The target is the ribosomal silencing factor RsfS from the Terrabacteria group.

Target sequence: MTERLGQVLKALQNCLLTDIRIYDFRGFSPFFDFQILASAQNERQVHAAISHLQEGLVDEKIDHIEGLESSRWLLFDLGDILLHVLHKEEREYYQFEKLFIGREEIQVGDGTL

Starting nanobody, numbered sequentially along the chain: QVQLVETGGGLVQPGGSLRLSCAASGFTFSRWGMGWARQVPGKGLEWVSYISSGGTTYYQDSVKGRFTISRDNAKSTVYLQMNSLKPEDTAVYYCATAASMGSDRVYILSWGQGTQVTVSS

The predicted pose of the binder on its target:
Amino acid sequence: MTERLGQVLKALQNCLLTDIRIYDFRGFSPFFDFQILASAQNERQVHAAISHLQEGLVDEKIDHIEGLESSRWLLFDLGDILLHVLHKEEREYYQFEKLFIGREEIQVGDGTL
Amino acid sequence: QVQLVETGGGLVQPGGSLRLSCAASGFTFSRWGMGWARQVPGKGLEWVSYISSGGTTYYQDSVKGRFTISRDNAKSTVYLQMNSLKPEDTAVYYCATAASMGSDRVYILSWGQGTQVTVSS
Repeated sequence: MTERLGQVLKALQNCLLTDIRIYDFRGFSPFFDFQILASAQNERQVHAAISHLQEGLVDEKIDHIEGLESSRWLLFDLGDILLHVLHKEEREYYQFEKLFIGREEIQVGDGTL
Repeated sequence: QVQLVETGGGLVQPGGSLRLSCAASGFTFSRWGMGWARQVPGKGLEWVSYISSGGTTYYQDSVKGRFTISRDNAKSTVYLQMNSLKPEDTAVYYCATAASMGSDRVYILSWGQGTQVTVSS
């Protein structure tokens, strides 16, 4: 699990996505263990994340990719991880972090993943 | 803090009706798709119905024609009208924020504590 989160995080960072937040749903969700948020600067960067993540997650199946709000919000179903890649404007519009208040946030960008 | 509070559950006979309500707070309700999921005894959690921020609705096949989802953005409330109830509809029903671009995949992102619906003769 932690190794898989590290793989996903590395792939997101290689896409130059920003404001990456990881929320722990273990013990609370029967659907997935984690939800991950990442922001893109423009629609092209959102769309480019598809190929970059597919390349970066070669050992992992992406079960489904859902394009929402005219491709300004991509939802990647990785099974135990639900990944949201959003244009920065959609990120601010929806204020996702408010939905996840009360979940433990896993620190991004250190060795403790 | 986001809160989704379900009410309206109870015991009802087969063929009966119930109306579930969900009061939402702590987020911009009008911007979010909403839905209902249920935990059937001995089975996993499954989505039941979805309503987009713009009012587009989707239903699981097993409830089509019997259940109606609606929302009132001014009251930050979502409803599930359940008619022609069957014993297999017995479950804990959860109000949820959800995402969907089509009727075959509804992703439950956050949910309330649930309300029990029991359909028994």

All structures and binding effects described here are predicted by a model, and none is an experimental result.

## Design 1

Gly26→Ala/Leu109→Ala/Ser110→Val makes the starting nanobody, the first template, far less likely to bind, by the model. No reliable pose emerges. In the template, CDR3 Leu109 rests against target His84 and hydrogen-bonds through its backbone to Gln35, while the other mutated residues only graze the target. Lost leucine packing is therefore a plausible cause.

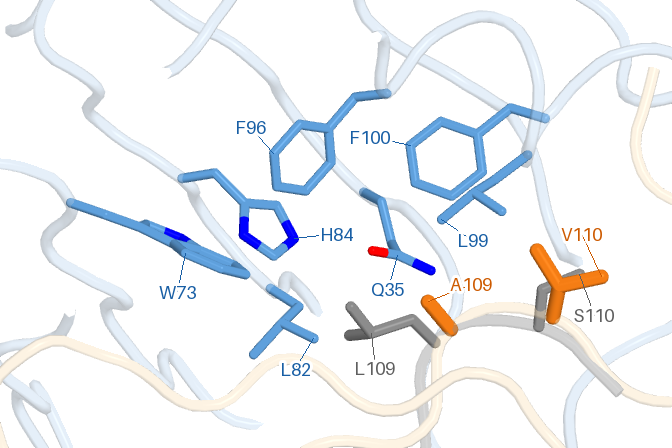
Leu109→Ala/Ser110→Val overlaid on the template pose near target Gln35, His84 and Leu99, with old side chains gray, new ones orange and target residues blue. The close-ups each come from a single predicted structure, whose polar contacts are dashed; the discussion ignores those that don't recur across predictions.

## Design 2

Gly26→Asp/Met101→Val outperforms in silico and becomes the template. CDR3 Val101 keeps methionine's contact with target Glu66 and trades Gly67 for Leu68. CDR1 Asp26 only brushes target Lys98, though their opposite charges may help. These small shifts do not clearly explain the gain.

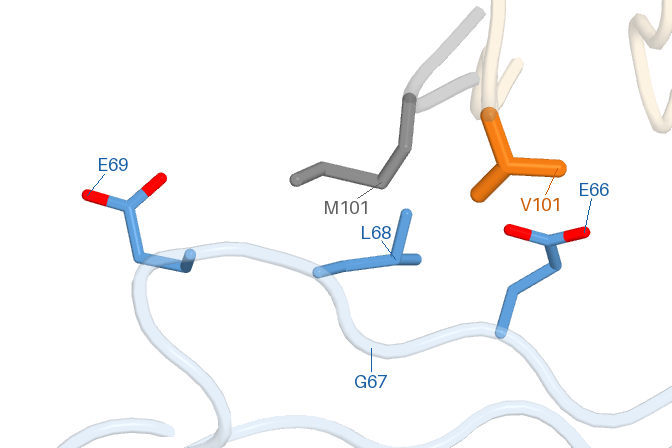
Met101→Val beside target Glu66, Gly67 and Leu68.

## Design 3

Asp26→Gly/Trp32→Phe/Val101→Leu is predicted to destabilize the complex. CDR1 Trp32 nestles among target Trp73, Tyr94, Phe96 and Leu99 and hydrogen-bonds to the Tyr94 backbone. Phenylalanine, smaller and lacking a ring NH, loses that bond and the Trp73 contact. Leu101 reaches target Trp73 and Glu66, apparently without compensating.

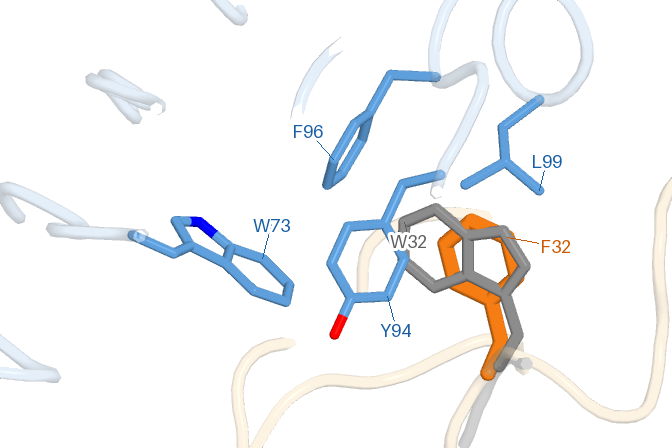
Trp32→Phe among target Trp73, Tyr94, Phe96 and Leu99.

## Design 4

Trp32→Val/Val101→Tyr underperforms badly in silico. Val32 hardly reaches target Tyr94, and neighboring binder Arg31 loses its hydrogen bond to the Tyr93 backbone. Tyr101 bonds through its backbone to target Glu66, but the vacated aromatic pocket probably matters more.

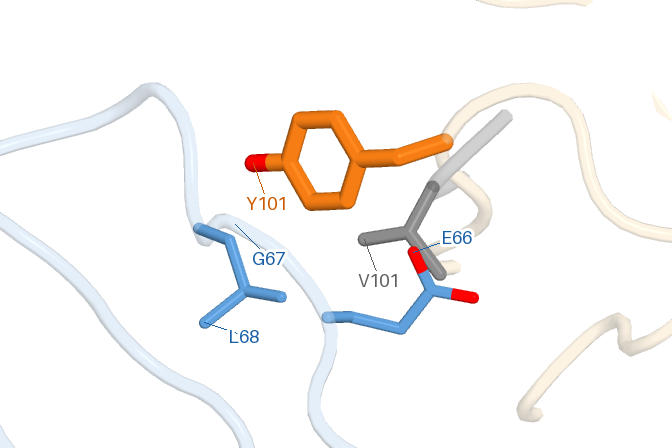
Val101→Tyr beside target Glu66, Gly67 and Leu68.

## Design 5

With Asp26→Gly/Trp32→Tyr, the nanobody is much less likely to bind, by the model, and its placement is uncertain. Design 3 retains a pose with Gly26, which casts suspicion on Tyr32. Its hydroxyl may fit poorly where tryptophan meets target Trp73 and Phe96.

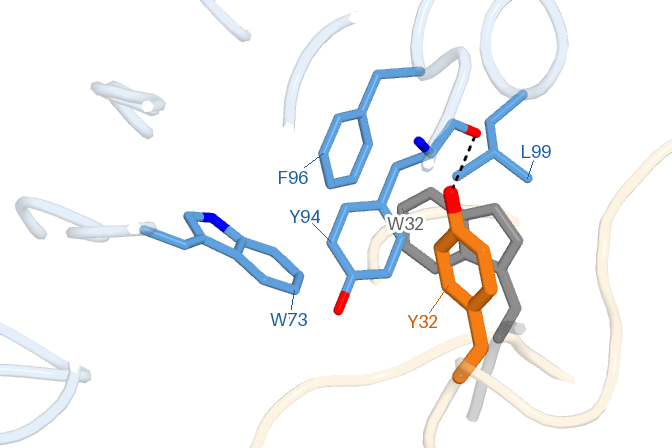
Trp32→Tyr with target Trp73, Tyr94, Phe96 and Leu99.

## Design 6

Tyr58→Arg/Ala99→Val/Ile108→Leu is predicted to stabilize the complex and is carried forward. CDR2 Arg58 forms a salt bridge with target Glu66, where tyrosine had no steady contact. The larger CDR3 Val99 adds target Ile65 to alanine's contact with Trp73, while Leu108 sits more loosely on Phe31. Binder Ser100 now hydrogen-bonds to Glu66, and Val101 shifts to target Asp63. The credit cannot be assigned to one mutation.

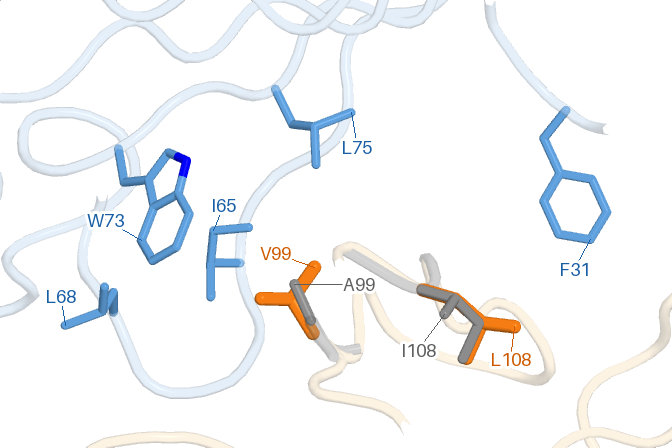
Ala99→Val/Ile108→Leu with target Phe31, Ile65 and Trp73.

## Design 7

Asp104→Gly/Val106→Ile outperforms in silico, giving a new template. Neither CDR3 position touches the target steadily before or after. However, the backbone of binder Gly102 gains hydrogen bonds to target Asp63 and His64, and that of Ser103 to Asp63, while the Arg58 salt bridge disappears. Added flexibility, or less negative charge near an acidic surface, may let the loop settle against this target strand.

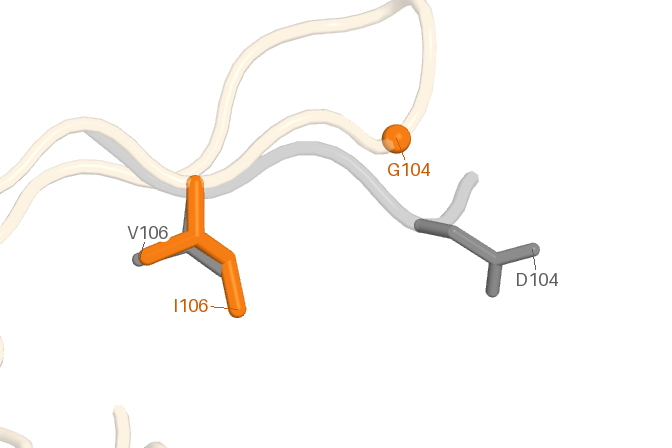
Asp104→Gly/Val106→Ile, with no target residue close enough to draw.

## Design 8

Arg105→Lys/Leu109→Asn is predicted to destabilize the complex severely. CDR3 Lys105 loses arginine's salt bridge to target Asp77 yet remains near the like-charged Lys61. Asn109 adds a hydrogen bond to target Gln35 but gives up packing on His84 and Leu99. The new polar contact seems a poor exchange for these losses.

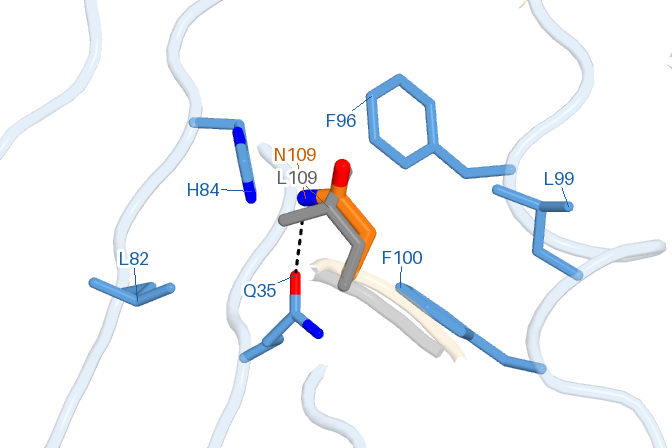
Leu109→Asn near target Gln35, His84 and Leu99.

## Design 9

Tyr107→Ser/Leu109→Asn falls far below the template in silico, with no dependable pose. CDR3 Tyr107 normally lies across target Leu75, Asp77 and Leu82 and hydrogen-bonds to Asp77. Serine keeps a hydroxyl but lacks the ring's reach and surface, which probably compounds the loss of Leu109.

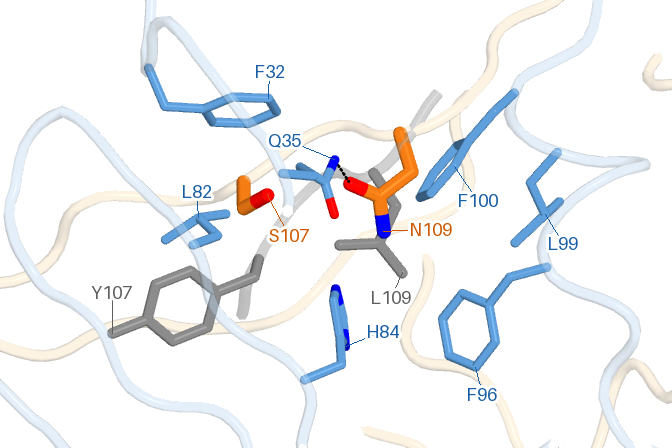
Tyr107→Ser/Leu109→Asn near target Gln35, Leu82 and His84.

## Design 10

The model finds Ser103→Ala/Leu108→Ala less likely to bind. Ala108 still touches target Phe31, but Ala103 loses serine's hydrogen bonds to Asp63. Binder Ser100 also releases target Glu66, and Val99 leaves Ile65, suggesting that the serine hydroxyl helps position the wider CDR3 loop.

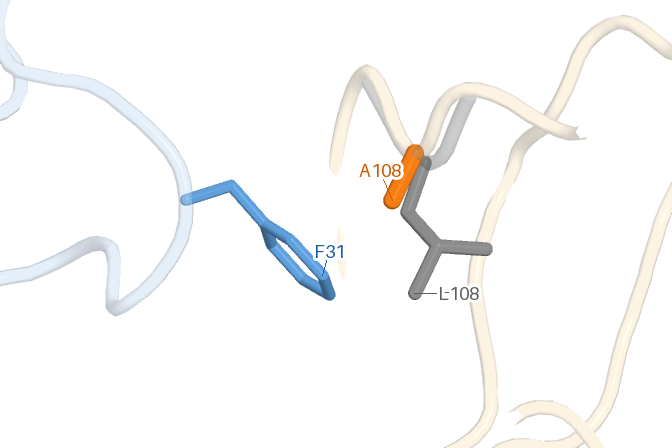
Leu108→Ala against target Phe31.

## Design 11

Phe27→Trp/Leu109→Phe underperforms in silico. CDR1 Trp27 reaches target Lys98 and Leu99, where phenylalanine had no steady contact. Phe109 keeps target Gln35 and His84 and swaps Leu99 for Trp73 and Leu82. Meanwhile, the links from binder Val99 and Ser100 to target Ile65 and Glu66 break, so the added bulk may displace CDR3.

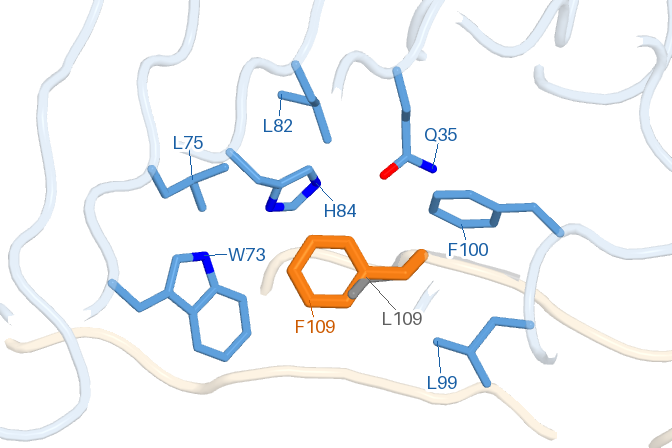
Leu109→Phe among target Gln35, Trp73, Leu82 and His84.

## Design 12

Val99→Arg/Ser100→Thr/Leu109→Thr is predicted to be strongly destabilizing, and the model cannot place the binder confidently. Arginine brings a long, charged side chain to the site where valine meets target Ile65 and Trp73. Threonine also shortens position 109 and adds branching beside target Glu66 at position 100. Any of these could contribute.

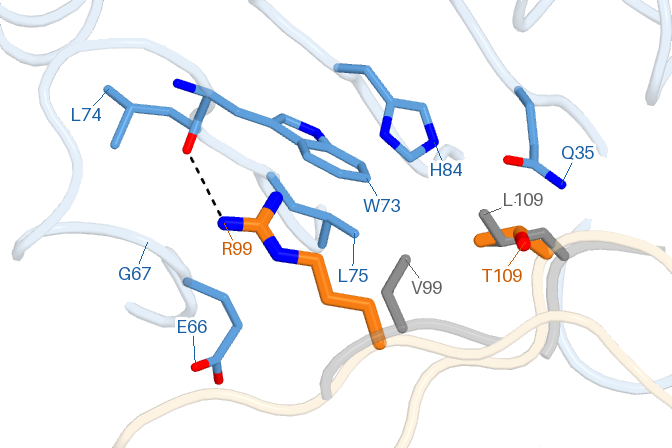
Val99→Arg/Leu109→Thr near target Gln35, Glu66, Trp73 and His84.

## Design 13

Arg31→Glu/Trp32→Ser/Leu109→Ser leaves the nanobody far less likely to bind, by the model, with no trustworthy pose. Small polar serines replace hydrophobic anchors in both CDR1 and CDR3, probably the main cost. The charge also reverses at binder position 31, which had contacted target Tyr93.

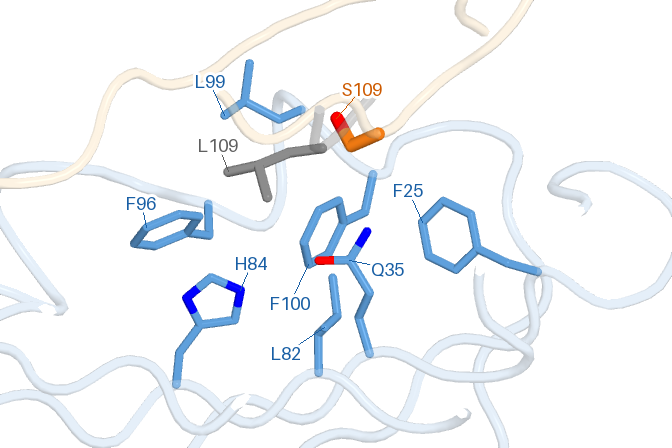
Leu109→Ser near target Gln35, His84 and Leu99.

## Design 14

Ser100→His/Ser110→Glu performs about as well as the template in silico and is not adopted. His100 loses serine's hydrogen bonds to target Glu66 and only skims Leu68. Glu110 keeps the contact with target Leu99 and adds a salt bridge to target Arg103. Gains and losses may cancel.

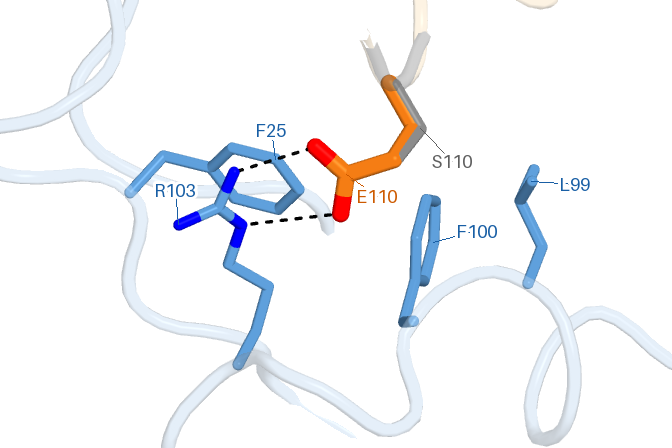
Ser110→Glu near target Leu99 and Arg103.

## Design 15

Arg31→Lys/Ser103→Thr/Arg105→Pro is predicted to destabilize the complex. Lys31 preserves arginine's interactions with target Tyr93, which points to the CDR3 mutations. Thr103 no longer bonds to target Asp63, despite its hydroxyl, and Pro105 exchanges the Asp77 salt bridge for packing on His64.

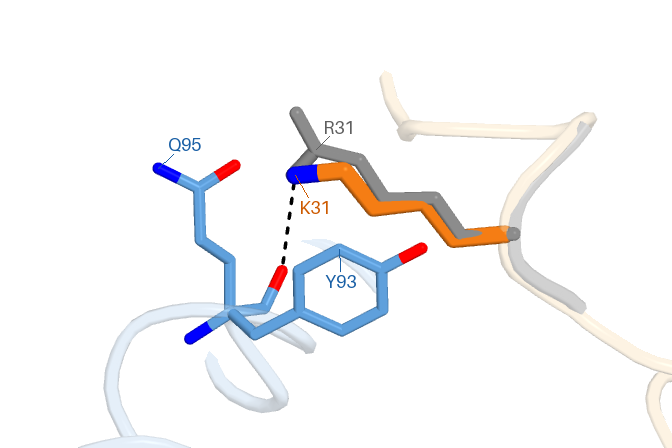
Arg31→Lys beside target Tyr93 and Gln95.

## Design 16

Phe27→Tyr/Arg31→Ala is about as likely to bind as the template, by the model, so the template stays. Ala31 loses the hydrogen bond to target Tyr93 but packs against Tyr93 and Tyr94, while Tyr27 gains contact with target Lys98. Arginine appears dispensable here, at least alongside Tyr27.

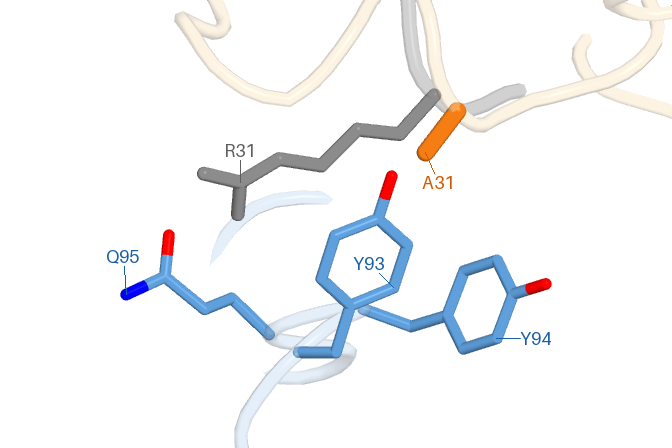
Arg31→Ala beside target Tyr93, Tyr94 and Gln95.

## Design 17

Asp26→Gly/Val101→Met underperforms in silico, consistent with design 2, whose mutations it reverses. Gly26 remains marginal at target Lys98. Met101 lies against target Glu66 and Trp73 instead of Asp63 and His64, and binder Ser100 loses its bonds to Glu66. The compact valine may better suit this loop arrangement.

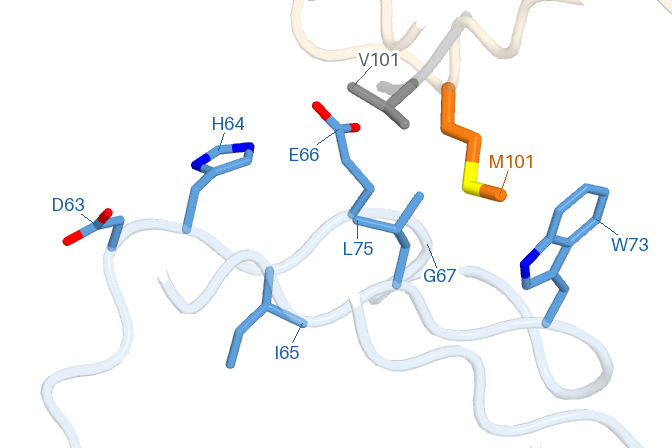
Val101→Met near target Asp63, His64, Glu66 and Trp73.

## What the predictions favor

Design 7 is the best overall, with a confidently modelled interface, and far outperforms the starting nanobody in silico. It carries Gly26→Asp/Tyr58→Arg/Ala99→Val/Met101→Val/Asp104→Gly/Val106→Ile/Ile108→Leu.

Final sequence: QVQLVETGGGLVQPGGSLRLSCAASDFTFSRWGMGWARQVPGKGLEWVSYISSGGTTRYQDSVKGRFTISRDNAKSTVYLQMNSLKPEDTAVYYCATAVSVGSGRIYLLSWGQGTQVTVSS

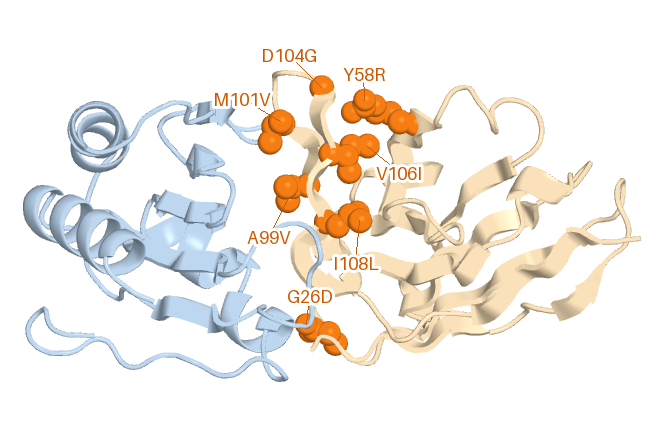
The final complex, with the target pale blue, the binder pale orange and side chains that differ from the start as orange spheres.

The predictions favor tryptophan at binder position 32, in the pocket of target Trp73, Tyr94, Phe96 and Leu99, and a medium-sized aliphatic leucine at 109, against His84 and Leu99. Every design replacing either fares worse, although always with other mutations present. Binder Tyr107 supplies a ring for target Leu75 and Leu82 and a hydrogen bond to Asp77, which also pairs with binder Arg105. Framework Leu45 and Trp111, never varied, cover the target's phenylalanine-rich loop around Phe31.

Along target Asp63 to Glu66, the model prefers compact CDR3 residues that allow backbone hydrogen bonding: valines at 99 and 101, serine at 103 and, with Ile106, glycine at 104. Binder positions 31, 100 and 110 appear more tolerant. The predictions argue against shrinking the hydrophobic anchors or making them polar, giving up the Asp77 salt bridge, and adding bulk that pulls CDR3 off this strand.